# Mutating an antibody Fv against a ubiquitin-like domain

The target was a eukaryotic ubiquitin-like domain-containing protein.

Target sequence: EVEYLNIRTVTQHGSEIFFKLKITTPFQKLMHAYCSRQGVSLSAVRFIFDGTDINETQTPAQLDMEDGDVIHVEVRQ

Starting Fv, with VH and VL each numbered sequentially: VH: QVQLVQSGAEVKKPGASVKVSCKAFGYGSTLKTIHWVRQAPGQGLEWVGWIAGRHGYANYAQKFQGRVTMTRDTSISTAYMELSRLRSDDTAVYYCARLNISILALGIWGQGTMVTVSS VL: DIQMTQSPSSVSASVGDRVTIACRASESISSYLNWYQQRPGKAPQLLIYAASKLHSGVPSRFSGSGSGTDFTLTINSLQPEDFATYYCQQNYGQSWTFGGGTKLEIK

Computed backbone of the complex, before any changes:
């Protein structure tokens, strides 16, 4: 029931931060942890999977993510 | 080009169960997240839930919790929705739809399966 | 669950008219709103995603706008094929919900 994935967050500069998430855990946890570590507000960045913005309430299971999948993090204009 | 083909119409009595299938065809037809949406005659669309194709994890609308079970068989690229303890207000067309993760929307829909519940 | 309220429930219009359909969410959903078209006897088809982005192959006479709780679908210069029922749908929460639909009728 409880599958974990290692999810890579990758910036435009190529920096990577890894997060281990249950497939049922909303992305809120990853997004807040990312922003806390990087000293940025959630409103200042976009989280992108497979070309589209993802939101805090969605889960890896909902997006059918695989272990090692990449979420791109981009600074908002 | 993925297509979703659903099983045929069903007529059931109250108290019975129905299991509707949704098979994906086409190049790259690996089963992805499938949503189920129903529509009673003359009524609007009602979301039933989704199942992750690879993981098999499912999430159901609260209204159906305890009566609906979604499963899948990845070897034949098929998702299933089973609704138990049927009653007359479960009469509806049941659609499956594939999540397009690049746009977070339901871009490909099955043809629908009419389920009629009558005494 | 996030409730989606559409208005009007039906609208009569002529070919060439401009029609606006409203959709209101019970709480903020940012721009996580999709619009679908359903012609009689057919499965729904996606029109607009992310509140304002046209799905591939959708004519430019369709446009979406709004964010937060208030959203609109606008159809400029109605064509005969546009007479259908339109549904908004939020994909912000874990339970996705549809509006009640707006039936667009000729005349």
């Amino acid at each position: 029931e409880v599958e974990y994935l290692n999810i890579r967050t990758v910036t435009q500069h190529g920096s990577e931060i890894f997060f281990k998430l249950k497939i049922t855990t909303p992305f809120q946890k990853l997004m807040h942890a990312y922003c806390s570590r990087q000293g940025v507000s959630l409103s200042a960045v976009r989280f992108i999977f497979d070309g589209t913005d993802i939101n805090e309430t969605q889960t890896p299971a909902q997006l059918d993510m695989e272990d090692g999948d990449v979420i791109h993090v981009e600074v908002r204009q | 080009q993925v297509q979703l083909v659903q099983s045929g119409a069903e007529v059931k009595k109250p108290g019975a169960s129905v299991k509707v299938s949704c098979k994906a065809f086409g190049y790259g037809s690996t089963l992805k997240t499938i949503h189920w949406v129903r529509q009673a005659p003359g009524q609007g669309l009602e979301w039933v839930g989704w199942i992750a194709g690879r993981h098999g994890y499912a999430n159901y609308a609260q209204k159906f919790q305890g009566r609906v079970t979604m499963t899948r068989d990845t070897s034949i690229s098929t998702a299933y929705m089973e609704l138990s303890r049927l009653r007359s207000d479960d009469t509806a067309v049941y659609y499956c739809a594939r999540l397009n993760i690049s746009i977070l929307a339901l871009g490909i829909w099955g043809q629908g399966t009419m389920v009629t519940v009558s005494s | 669950d996030i409730q989606m309220t559409q208005s009007p429930s039906s609208v009569s219009a002529s070919v060439g008219d401009r029609v606006t359909i409203a959709c209101r969410a019970s709480e903020s959903i940012s721009s996580y709103l999709n619009w679908y078209q359903q012609r009689p006897g057919k499965a729904p088809q996606l029109l607009i995603y992310a509140a304002s982005k046209l799905h591939s192959g959708v004519p430019s006479r369709f446009s979406g706008s709004g964010s937060g709780t208030d959203f609109t679908l606008t159809i400029n210069s109605l064509q005969p094929e546009d007479f259908a029922t339109y549904y908004c749908q939020q994909n912000y929460g874990q339970s996705w919900t549809f509006g009640g639909g707006t039936k667009l009728e000729i005349k």

All structures and binding effects described here were computed, and none was measured in an experiment.

## Design 1: VL W96Y

In the computational screen, VL W96Y was predicted to strengthen binding over the starting Fv, the first reference. Both tryptophan and tyrosine at this CDR-L3 position only grazed target Q62. Elsewhere, VL G93 gained a backbone hydrogen bond to target Q62, VL Q94 packed against that residue, and VL Y32 bonded to the backbone of target D53. The smaller ring may have let its neighbours settle closer. This design became the reference.

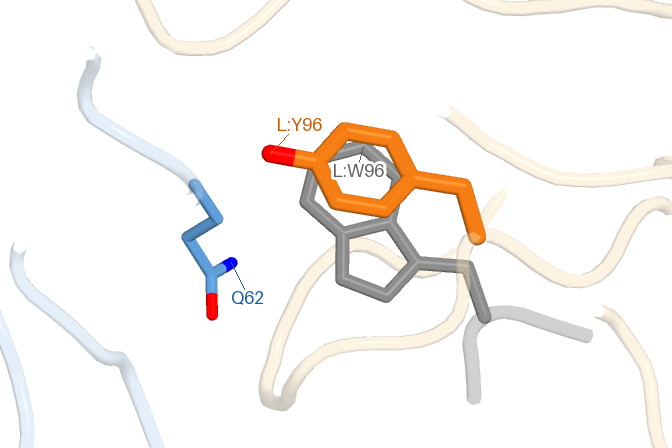
VL W96Y is shown with the old side chain in gray, the new one in orange and target Q62 in blue. These views use one predicted model apiece and draw its polar contacts as dashes; the text follows the consensus of the predictions, so the two can differ.

## Design 2: VH G107D

Adding VH G107D was expected to make binding no different. Neither glycine nor aspartate at this CDR-H3 position kept a steady contact with the target, although VL Y32 gained a hydrogen bond to the backbone of target N55. The mutation was not kept.

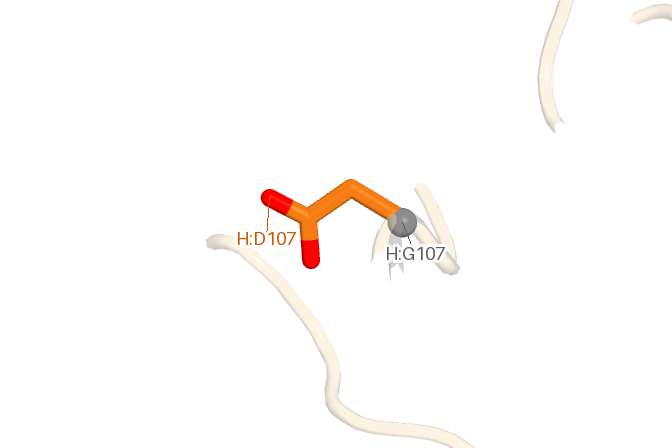
VH G107D is shown with no target residue near enough to draw.

## Design 3: VL Y32F

With VL Y32F, predicted affinity improved over the reference. The CDR-L1 tyrosine had hydrogen-bonded to the backbone of target D53 and rested against target N55. Phenylalanine gave up that bond but lay along target D53, I54 and N55. Removing the hydroxyl probably let the ring fit this loop more closely. The mutation was carried forward.

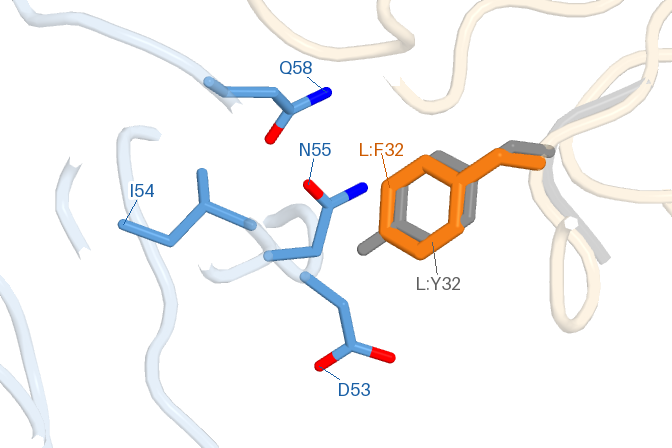
VL Y32F is shown beside target D53, I54, N55 and Q58.

## Design 4: VH Y57N

The screen predicted that VH Y57N would weaken binding greatly. In CDR-H2, tyrosine had packed against target T24 and A61, whereas asparagine reached only A61. The small amide was probably a poor substitute for a broad ring, even with new packing between VH I101 and target D50. Tyrosine was retained.

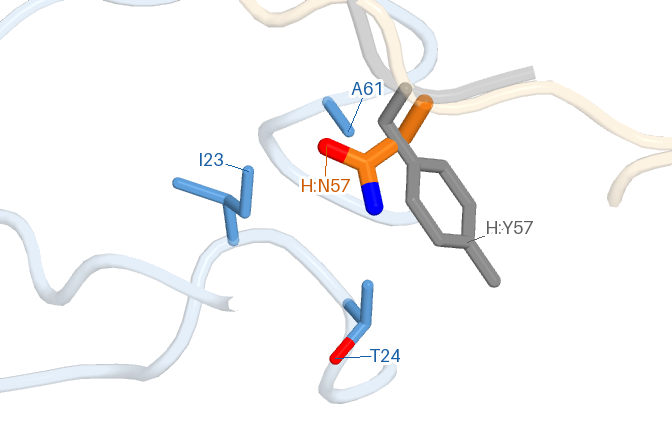
VH Y57N is shown with target I23, T24 and A61.

## Design 5: VH K32Q

Introducing VH K32Q was expected to leave binding about the same. Lysine and glutamine alike only brushed target D64 from CDR-H1. VH R54 gained a salt bridge to that aspartate while VH T33 lost its backbone hydrogen bond to it, and these changes may have cancelled. The reference stood.

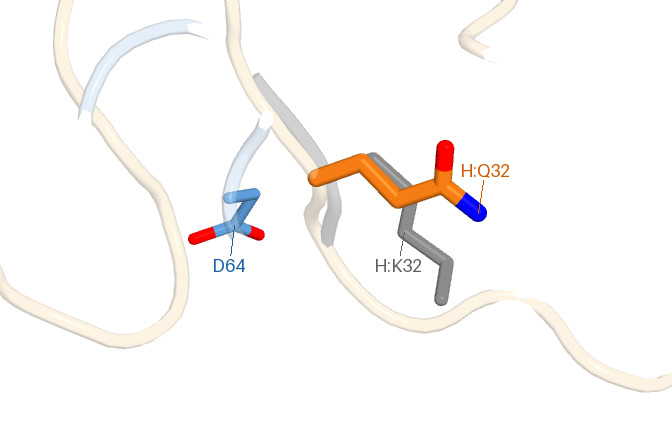
VH K32Q is shown near target D64.

## Design 6: VH H55Y

With VH H55Y, predicted affinity stayed near that of the reference. The CDR-H2 histidine had packed against target I23 and hydrogen-bonded to target E3 and the backbone of target M65. Tyrosine lost only the E3 bond and added packing against target A61 and M65.

Nearby, VH Y57 lost its packing on target A61, and target D64 exchanged its bond to VH T33 for a salt bridge with VH R54. The trade appeared even, and histidine stayed.

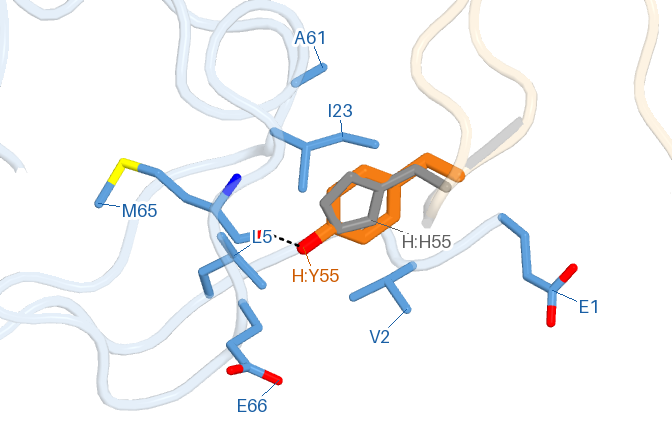
VH H55Y is shown among target residues including I23, A61, M65 and E66.

## Design 7: VH S102T

In the screen, VH S102T was predicted to weaken binding. Threonine preserved the hydrogen bond from this CDR-H3 serine to target D50, but neighbouring VH I101 no longer packed against target F49. The extra methyl group may have been awkward to accommodate. The mutation was dropped.

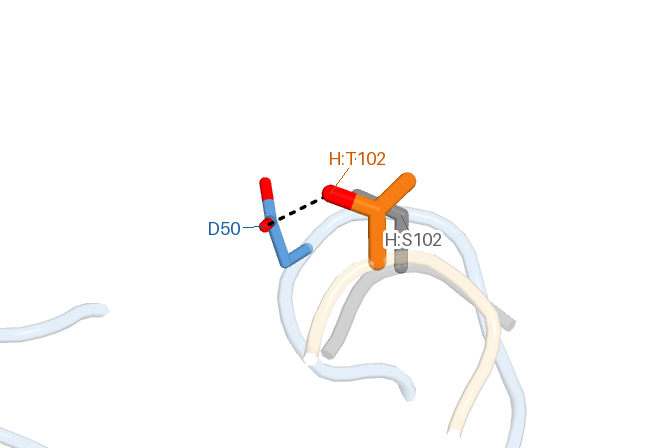
VH S102T is shown beside target D50.

## Design 8: VH H55L

Adding VH H55L was expected to make binding weaker. Leucine packed against target I23 and A61 but could not reproduce histidine's hydrogen bonds. VH R54 picked up a bond to the target M65 backbone, and VH T33 lost its bond to target D64.

The tolerated tyrosine had also lacked the bond to target E3, so the comparison suggested that bonding directly from VH position 55 to target M65 mattered more. The reference was unchanged.

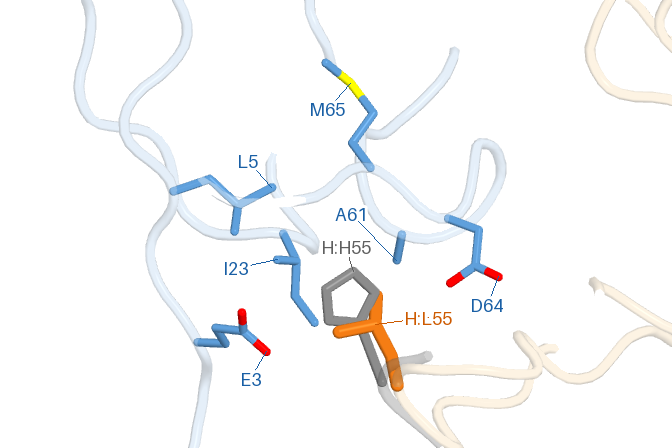
VH H55L is shown with target E3, L5, I23, A61, D64 and M65.

## Design 9: VL N91D

With VL N91D, predicted affinity fell far below the reference. Both residues made a backbone hydrogen bond from CDR-L3 to target Q58. Target D64 lost its bond to VH T33 but gained contacts with VH G53 and R54, and VH L99 packed against target L63. These shifts did not explain the fall. A negative charge may have been costly near this acidic target surface, and asparagine was retained.

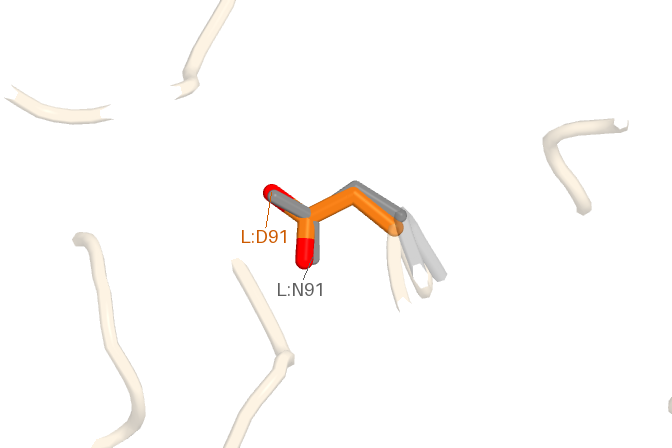
VL N91D is shown with no target residue close enough to include.

## Design 10: VH T33V

The screen predicted stronger binding for VH T33V. The CDR-H1 threonine had made a backbone hydrogen bond to target D64, whereas valine packed against that residue. VH I101 also lost its packing on target L63. Valine resembles threonine in shape, with a methyl replacing the hydroxyl, so the site seemed to prefer a nonpolar group. This design became the reference.

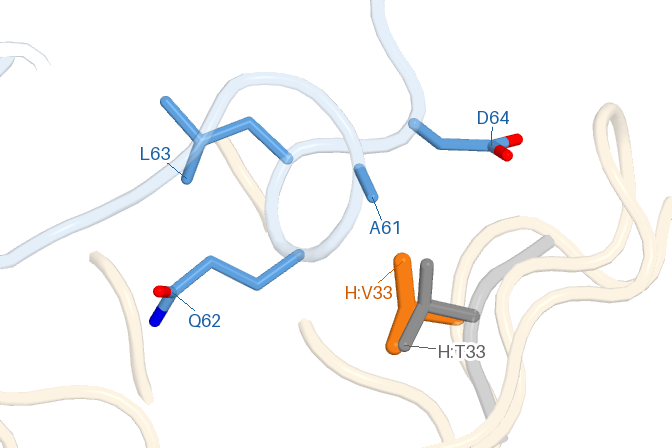
VH T33V is shown with target A61, Q62, L63 and D64.

## Design 11: VH S102T

Added to the new reference, VH S102T was again expected to make binding weaker. The hydrogen bond to target D50 survived, and this time no contact was lost elsewhere. The contacts therefore left the penalty unexplained, and the earlier loss of packing at VH I101 could not account for both results. Serine stayed.

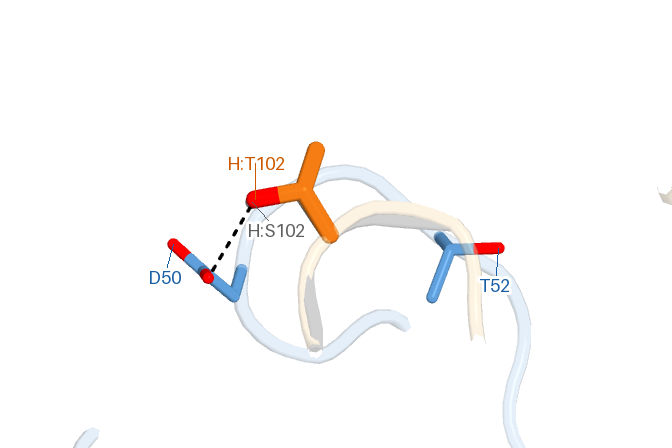
VH S102T is shown with target D50 and T52.

## Design 12: VH I103K

With VH I103K, predicted affinity was essentially retained. The CDR-H3 isoleucine had only skimmed target T52, and lysine found no lasting partner. VL Y92 lost its packing against target T57 at little apparent cost. The mutation was not adopted.

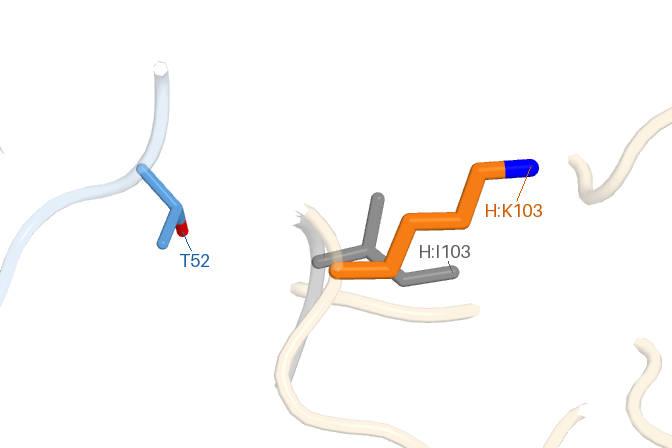
VH I103K is shown near target T52.

## Design 13: VL Y92N

In the screen, VL Y92N was predicted to weaken binding sharply. The CDR-L3 tyrosine had packed against target N55 and T57 while its backbone hydrogen-bonded to both. Asparagine offered only hydrogen bonding to target N55, and VL Q94 lost its bond to the backbone of target T57. The ring probably helped hold the two loops in register, and it was retained.

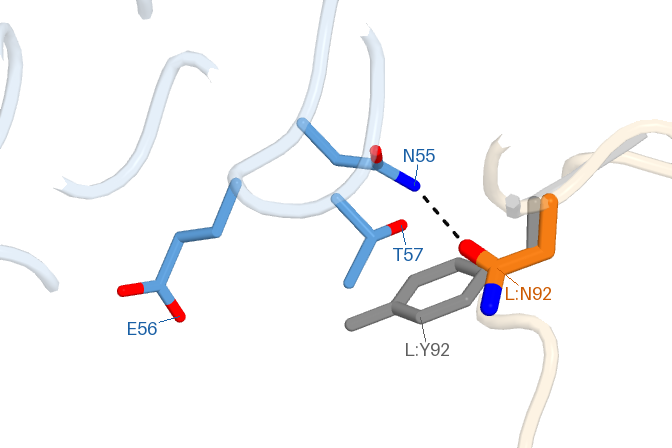
VL Y92N is shown beside target N55, E56 and T57.

## Design 14: VH I103Q

Introducing VH I103Q was expected to make little difference to binding. Glutamine, like lysine, lost isoleucine's glancing contact with target T52 and formed no steady replacement. Together, the variants suggested that this side chain contributed little. The reference stood.

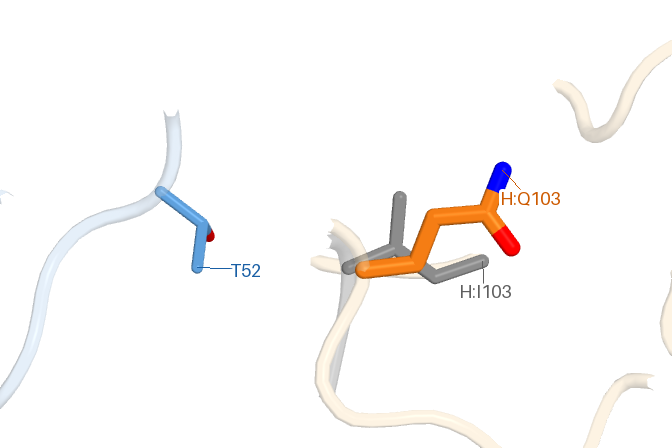
VH I103Q is shown near target T52.

## Design 15: VH S102K

With VH S102K, predicted affinity diminished relative to the reference. Lysine replaced serine's hydrogen bond to target D50 with packing and a salt bridge. Such a bridge need not repay the cost of dehydrating and immobilizing a long, charged side chain. Since threonine had also fared worse, the position seemed to favor serine's small size. The mutation was discarded.

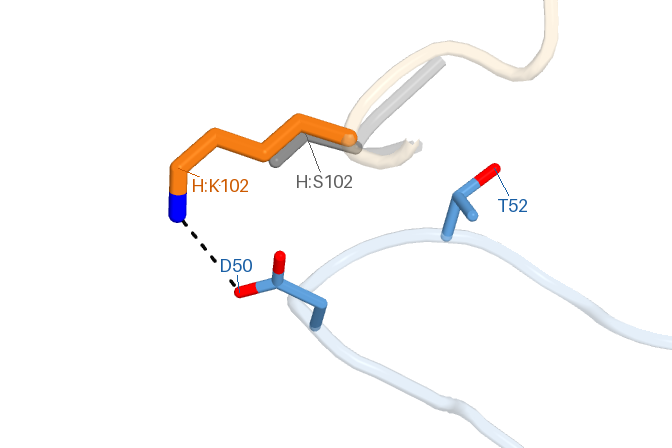
VH S102K is shown with target D50 and T52.

## Design 16: VH Y57H

The screen predicted that VH Y57H would leave binding about unchanged. In this reference, tyrosine only grazed target I23, while histidine packed against target T24 and A61. Set beside the poor result for asparagine, this suggested that an aromatic ring mattered, although its contacts varied between models. Tyrosine was kept.

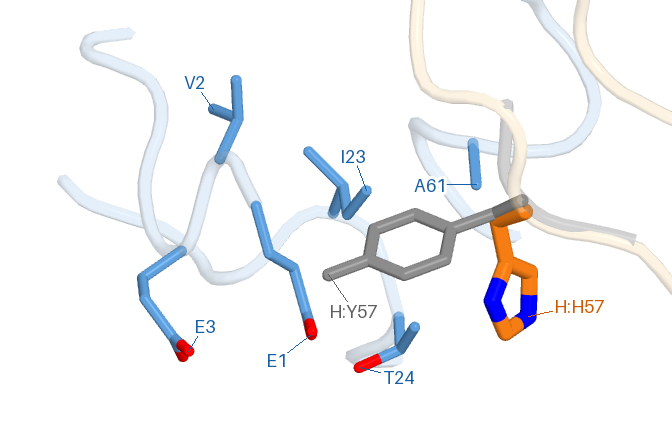
VH Y57H is shown among target residues including I23, T24 and A61.

## The combined design: VH T33V/VL Y32F/VL W96Y

Design 10 was the best overall and was predicted to bind far better than the starting Fv, with a confidently modelled interface.

Final sequence: VH: QVQLVQSGAEVKKPGASVKVSCKAFGYGSTLKVIHWVRQAPGQGLEWVGWIAGRHGYANYAQKFQGRVTMTRDTSISTAYMELSRLRSDDTAVYYCARLNISILALGIWGQGTMVTVSS VL: DIQMTQSPSSVSASVGDRVTIACRASESISSFLNWYQQRPGKAPQLLIYAASKLHSGVPSRFSGSGSGTDFTLTINSLQPEDFATYYCQQNYGQSYTFGGGTKLEIK

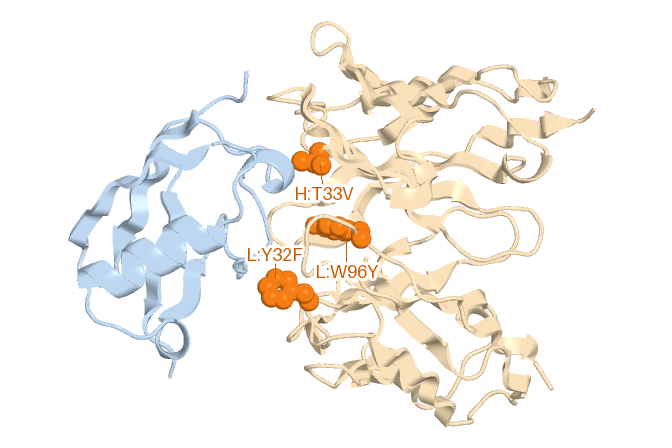
The whole complex is shown with the target in pale blue, the binder in pale orange and the side chains of VH T33V/VL Y32F/VL W96Y as orange spheres.

## What the predictions favored

Along the target loop from D53 to T57, the predictions favored aromatic packing by VL F32 and VL Y92. VL N91, G93 and Q94 extended the interface to target Q58, T59 and Q62, and tyrosine was preferred to tryptophan at VL position 96.

Around target A61 to E66, they favored a small nonpolar VH V33, a ring at VH position 55 able to hydrogen-bond to the target M65 backbone, and an aromatic residue at VH position 57. Small, polar VH S102 suited target D50. The salt bridge from VH R54 to target E66 and packing by VH W50, I101 and L104 also carried the modelled interface, though these positions were never varied.

The changes to avoid were asparagine at VH 57 or VL 92, aspartate at VL 91, leucine at VH 55, and threonine or lysine at VH 102. The mutations tried at VH 32, 103 and 107, which had little or no target contact, made little predicted difference.